How does a protein grip a stretch of β-sheet where nonpolar side chains lie close to acidic ones? The nonpolar groups need covering, while any carboxylate or backbone group that loses water needs a new polar partner. This site belongs to a secretion system C-terminal sorting domain-containing protein from Prevotellaceae, and the sequence may represent just one domain.

Target: MRMPSATQVAADYEDRVVTVGISRYTGNVQVYVYDANGIVVGYTVSSISGSGTVTLDTSNLPQGDYTLCIILDNATYSGEFLI

The starting binder is a nanobody: EVQLLESGGGLVQAGDSLRLSCAASGRTGSINAVGWFRQAPGKEREFVAAIKLSRGITYYADSVKGRFTISRDNAKNTVYLQMNSLKPEDTAIYYCAAYLEIFAENLDDEDNYDYWGQGTQVTVSS

Structure prediction before any mutation:
Amino acid sequence: MRMPSATQVAADYEDRVVTVGISRYTGNVQVYVYDANGIVVGYTVSSISGSGTVTLDTSNLPQGDYTLCIILDNATYSGEFLI
Amino acid sequence: EVQLLESGGGLVQAGDSLRLSCAASGRTGSINAVGWFRQAPGKEREFVAAIKLSRGITYYADSVKGRFTISRDNAKNTVYLQMNSLKPEDTAIYYCAAYLEIFAENLDDEDNYDYWGQGTQVTVSS
């Protein structure tokens, strides 16, 4: 078990939904999904106070490689996933 | 829930090859990487190889580079470990493991893997 002392960001993909979990953070959250060509195909913005979850529906996206990008006030996270 | 089943283990001679398979079932669309780890008797479990399923980027422990190749068949939900030029030191139980986090880093750290297979024995005699 890990005891984080700073902001944690985790994300998963299941059942055509990307779910982003954020803890130890208060501020704005921008979530982008890019296709294999670098085109933005999903976007949402939210606010988190302390901790929270942000979801993005991918039901209309074809099977393929995608990049998830999470922009916080002071950090950016990027990861790749399949649909 | 994800279930993983290793197969392909056995008893072989030094210099031989084996191919291990890791078949995934359940919510397989949630898997972002698959890793192989091994544990020899009396030793800690150690990283062998991993593959990110999105683009097929591969990672290897130094001890197996050039001899082992990890690959995937996403349509079959299966990851393979081709083990060539086997040595007695490769004798171990081999485990596959699934990594569900999209921000997959440190693929050699077993603590980051969410689901584990039961293992398959590989024994290499001299």

Numbering runs sequentially along each chain, with no antibody scheme. All structures and outcomes here are model predictions, and experiments could show something different.

At the start, the binder's CDR3 loop covers the nonpolar patch with I102 and F103, while E101 and I102 hydrogen-bond to the backbone of target A11. In CDR1, R27 forms a salt bridge with target E14. In CDR2, S54 hydrogen-bonds to target D65 and R55 pairs with target E80. Each design is made from, and compared with, the best one so far, called the template.

S30R+F103I may render the binder more potent at binding than the starting template, by prediction. In CDR1, S30 hydrogen-bonded to the backbone of target Y13, whereas R30 forms a salt bridge with E14. In CDR3, the smaller I103 keeps phenylalanine's contacts with target A11, I70, Y77 and S78 but gives up V9, A10, L68 and G79. Binder R27 also gains a salt bridge to D15, and R55 now rests against D65. Better charge pairing is a plausible cause, though the two changes cannot be separated. Both enter the template.

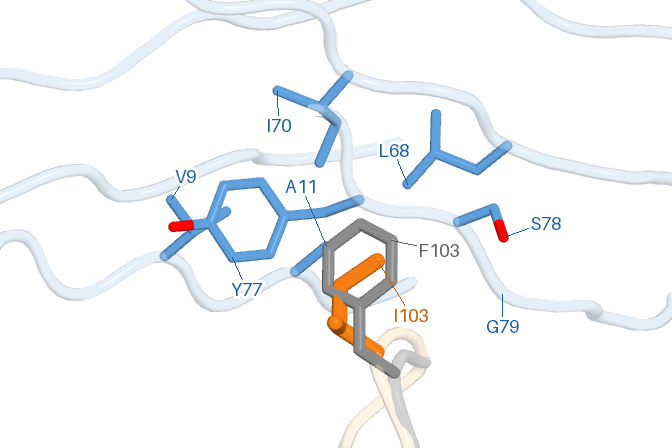
F103I near target V9, A11, L68, I70 and Y77, with the old side chain gray, the new one orange and target residues blue. Each close-up shows one of several predicted models, with close polar atoms joined by dashes; the text goes by what most predictions agree on, which may be fewer bonds.

With R30V+K52H+I102N, predicted affinity falls sharply, and the model cannot place the binder reliably. Valine cannot keep R30's salt bridge to target E14, while K52 in CDR2 only grazed E80. I102 lay among target A11, D12, Y13, L68, G79 and F81, a largely nonpolar setting where asparagine's amide would probably lack partners. The blame cannot be assigned, and the template stays.

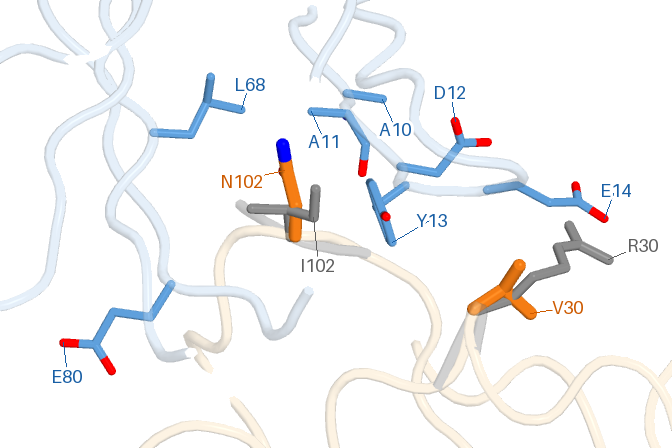
I102N and R30V laid onto the earlier pose, with target A11, Y13, E14 and L68.

Under R55V+I57F, computed affinity goes down steeply, leaving no dependable binding mode. R55 lay against target D65 and E80 and formed a salt bridge with the latter, but valine has neither the reach nor the charge. I57, also in CDR2, only brushed E80. The lost charge is the likelier cause, although the added ring may contribute.

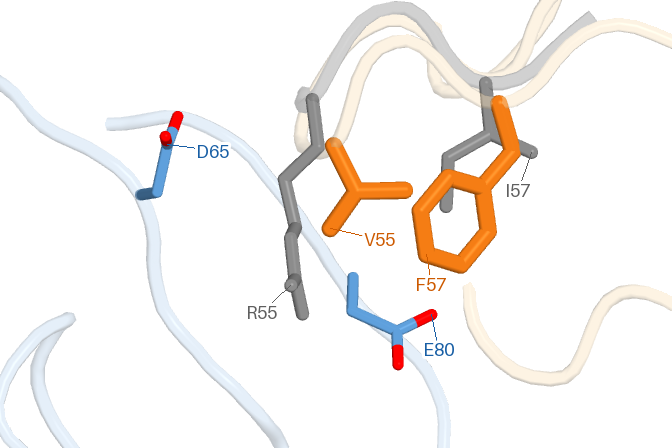
R55V and I57F beside target D65 and E80.

R27E+E101D+I103G is predicted to make the binder far less potent than the template, with no well-defined complex. Glutamate puts a negative charge where R27 paired with target E14 and D15. Aspartate shortens E101, which touched A10 and A11 and hydrogen-bonded to the A11 backbone. Glycine removes the side chain that covered I70 and Y77. Any of these could be costly.

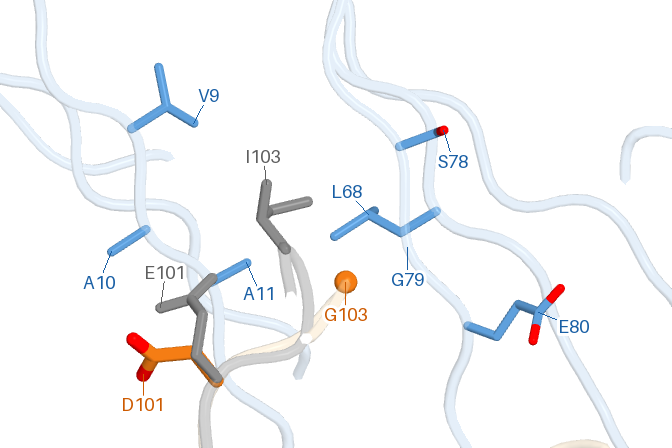
I103G and E101D laid onto the earlier pose, with target V9, A10, A11 and L68.

With L53G, modelled affinity drops a long way and the binder's position becomes uncertain. L53 in CDR2 made only glancing contact with target L82, so the contacts do not explain this. Perhaps leucine supports the loop that presents S54 and R55, and glycine leaves it too flexible.

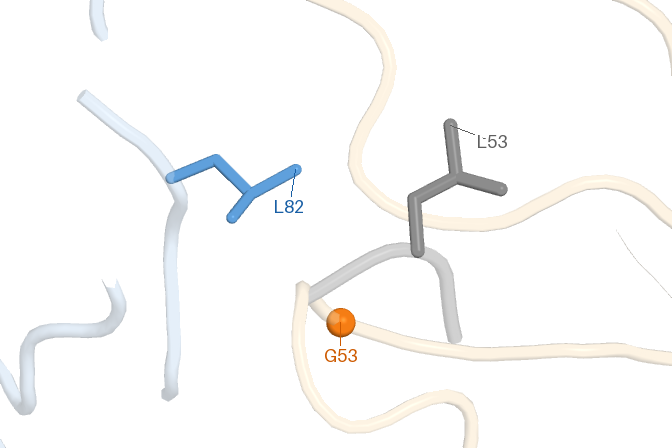
L53G laid onto the earlier pose, next to target L82.

Under R30F+S54L+E101V, expected affinity goes down heavily, and no convincing complex emerges. Each change swaps a polar side chain for a nonpolar one. R30 paired with target E14, and E101 bonded to the A11 backbone. S54 sat against E80 and F81, hydrogen-bonding to D65 and the F81 backbone. Covering such groups without satisfying them is probably unfavorable, though no single change is isolated.

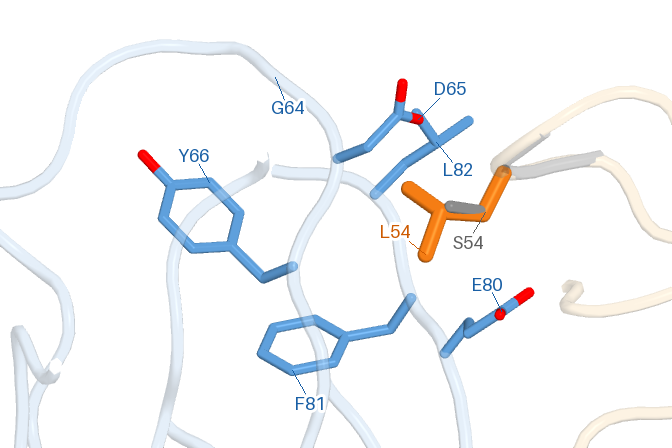
S54L laid onto the earlier pose, among target D65, E80, F81 and L82.

S54I may render the binder much less potent than the template, according to the model, which finds no reliable placement. This time the loss belongs to position 54 alone. Serine's small hydroxyl can bond to target D65 or the F81 backbone, whereas isoleucine offers no such group and adds branched bulk. The spot appears to be both tight and polar.

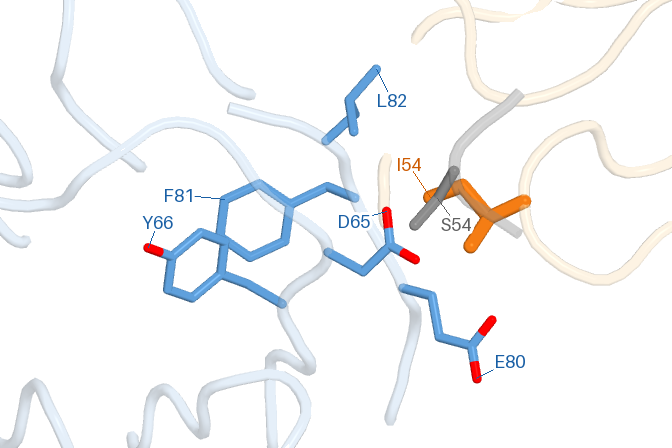
S54I beside target D65, Y66, E80, F81 and L82.

With I103T, predicted affinity falls markedly, and the binding mode is no longer clear. Threonine keeps isoleucine's branched shape but is shorter and carries a hydroxyl. Since I103 lay against target A11, I70, Y77 and S78, and phenylalanine also occupied this patch, the position seems to need a sizeable nonpolar side chain.

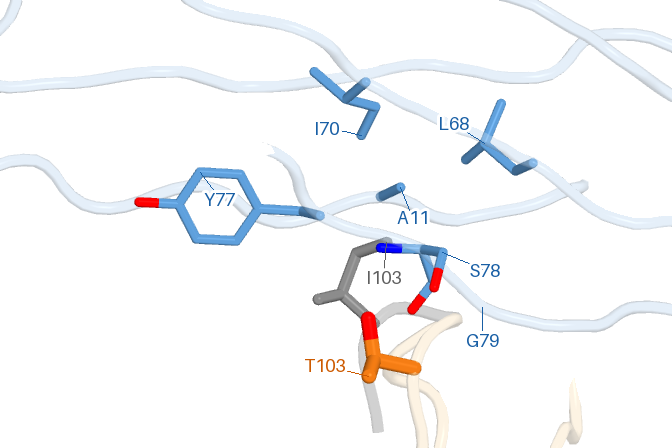
I103T laid onto the earlier pose, with target A11, I70, Y77 and S78.

Under R30D+K52Y+S54R, computed affinity goes far down, with no trustworthy complex. Aspartate reverses the charge that paired with target E14, and tyrosine puts a ring where K52 skimmed E80. Arginine might seem a good partner for target D65, but it is much larger than the serine that bonded there. Repulsion and crowding are both possible explanations.

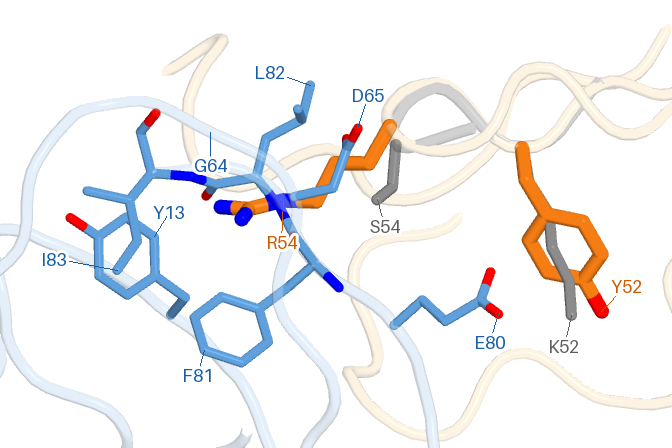
S54R and K52Y laid onto the earlier pose, near target D65, E80, F81 and L82.

L53F+S54E is expected to leave the binder far less potent than the template, and its placement is unresolved. Phenylalanine enlarges a residue that hardly reached target L82. Glutamate replaces serine's hydroxyl with a longer, negative side chain near target D65 and E80. That mismatch is a reasonable suspect, but the ring cannot be cleared.

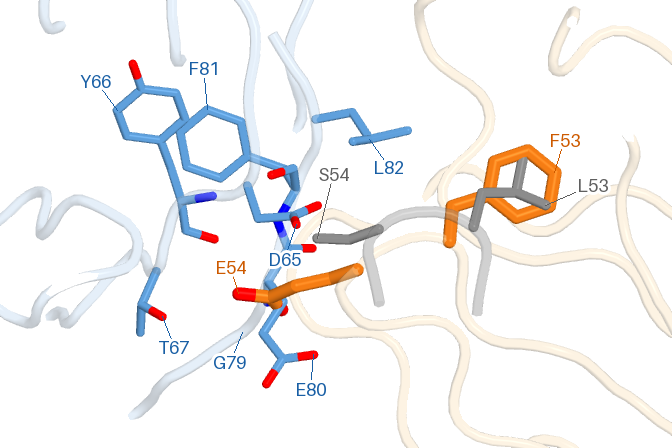
S54E and L53F laid onto the earlier pose, near target D65, E80, F81 and L82.

With G29D+R55I+I102G, modelled affinity falls steeply, and the binder finds no settled position. G29 in CDR1 had only slight contact with target Y13. Isoleucine gives up R55's salt bridge to E80. Glycine at 102 could still make a backbone bond to A11, but has no side chain to cover L68 and F81. This design alone cannot tell us which change matters.

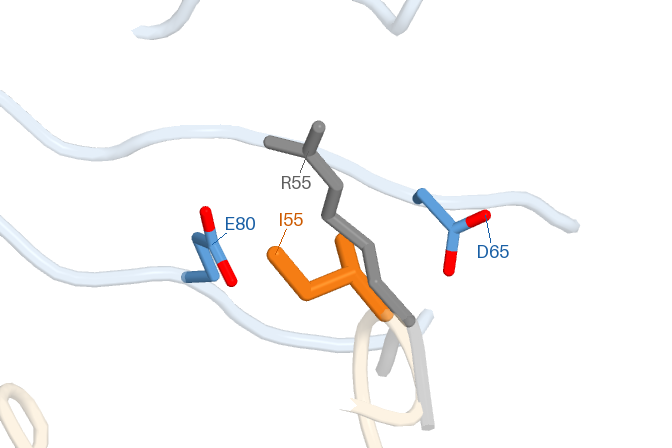
R55I laid onto the earlier pose, beside target D65 and E80.

Under R30S+S54L, predicted affinity goes down greatly, and the binder adopts a different pose. The restored S30 makes no lasting target contact, where arginine paired with E14. L54 leaves serine's partners D65, E80 and F81 and lies against target A11, T19 and G21 instead. These new contacts belong to a displaced binder, so they are no sign that leucine suits the original spot.

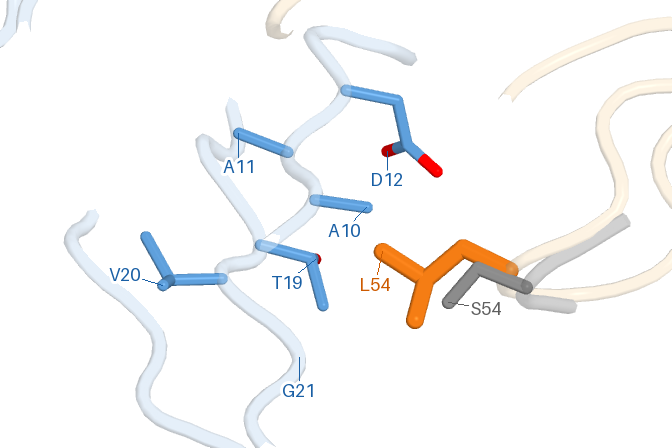
S54L with the old binder laid onto the new pose, near target A11, T19 and G21.

G29D may render the binder far more potent than the template, in the model's estimate. Where glycine only grazed target Y13, aspartate rests against it and hydrogen-bonds to the backbone of D15. This also brings two negative charges close together, but the new bond, and perhaps a stiffer CDR1, apparently outweigh the repulsion. The earlier loss with G29D+R55I+I102G therefore probably came from the other changes. D29 joins the template.

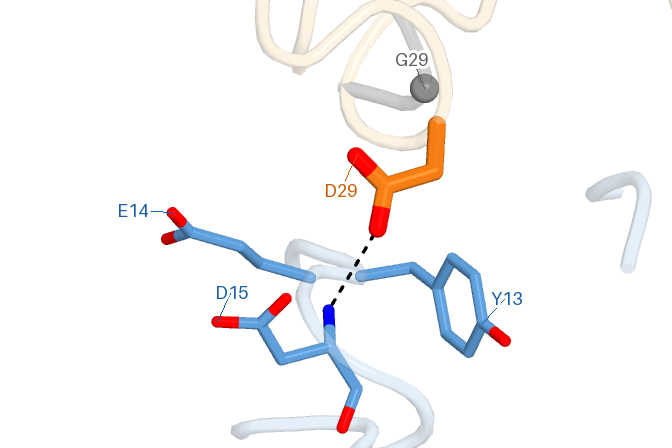
G29D beside target Y13, E14 and D15.

With R27D+S54N+I102Y, computed affinity falls drastically, and no credible complex forms. Aspartate turns R27's attraction to target E14 into likely repulsion. Asparagine is polar but larger than the serine bonded to D65, and tyrosine may not fit where I102 nestled against A11, L68 and F81. Their separate effects are unknown, and the template is kept.

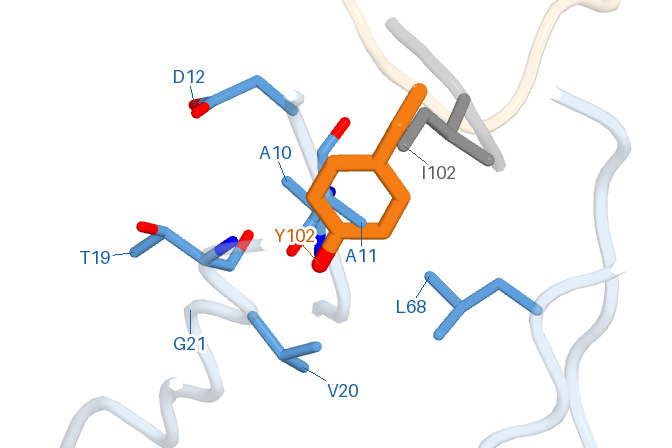
I102Y laid onto the earlier pose, with target A11, D12, T19 and L68.

Under I57T, predicted affinity holds about steady. Threonine, like isoleucine, only brushes target E80, which may be why it is tolerated. Nearby, binder K52 gains a salt bridge to E80 and R55 a hydrogen bond to T67, yet these bring no clear benefit. The template keeps I57.

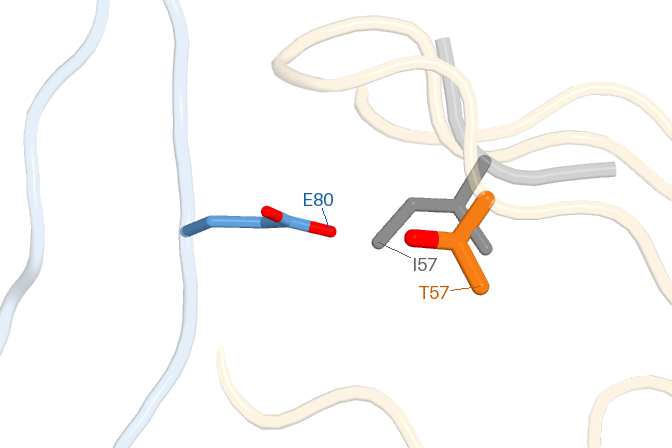
I57T next to target E80.

I57T+L100F+E105D is predicted to make the binder more potent than the template. T57 still only skims target E80. In CDR3, F100 has the same faint contact with A11 and D12 that leucine had, and neither glutamate nor aspartate at 105 holds any steady contact. Elsewhere, binder N32 gains a hydrogen bond to the E80 backbone, while D29 no longer rests on Y13, nor E101 on A11. The contacts do not clearly explain the gain. Since I57T alone was neutral, the CDR3 changes may help by adjusting the loop's shape. All three are carried forward.

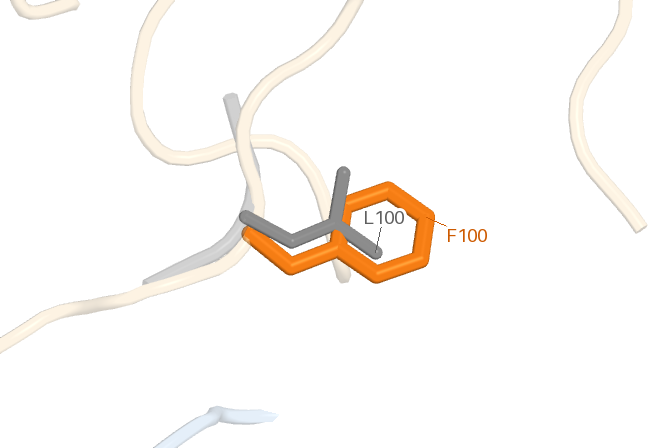
L100F, with no target residue close enough to be drawn.

This last design is the best overall, carrying G29D+S30R+I57T+L100F+F103I+E105D. Its interface is modelled with confidence, and it is predicted to bind far better than the starting nanobody.

Final design: EVQLLESGGGLVQAGDSLRLSCAASGRTDRINAVGWFRQAPGKEREFVAAIKLSRGTTYYADSVKGRFTISRDNAKNTVYLQMNSLKPEDTAIYYCAAYFEIIADNLDDEDNYDYWGQGTQVTVSS

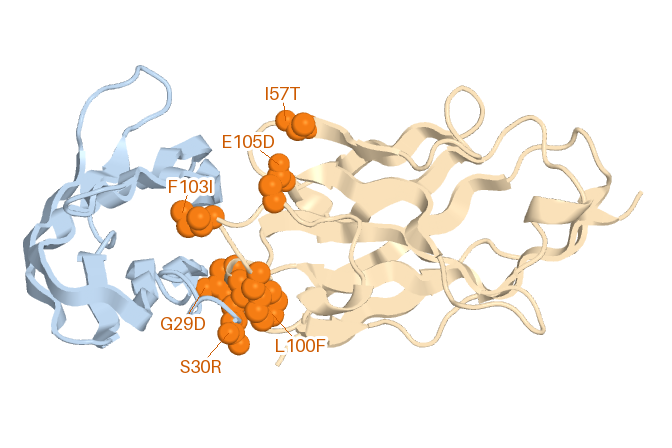
The whole final complex, with the target pale blue, the binder pale orange and side chains that differ from the start as orange spheres.

For this target, the predictions favor a nonpolar CDR3 tip supported by well-placed polar groups. Binder I102 pairs with the backbone of target A11 and covers L68 and F81, with E101 also bonding to the A11 backbone. Position 103 needs a substantial nonpolar side chain, such as isoleucine, against I70 and Y77. In CDR2, the favored residues are a small serine at 54, bonded to target D65 and the F81 backbone, and arginine at 55, paired with E80. In CDR1, they are arginines at 27 and 30, facing target E14 and D15, and aspartate at 29, bonded to the D15 backbone.

The clearest things to avoid, each tested alone, are isoleucine at 54, threonine at 103 and glycine at 53. The predictions also argue against other bulky residues at 54, removing or reversing the arginines' charges, and replacing E101 or I102, although that evidence comes only from combined changes.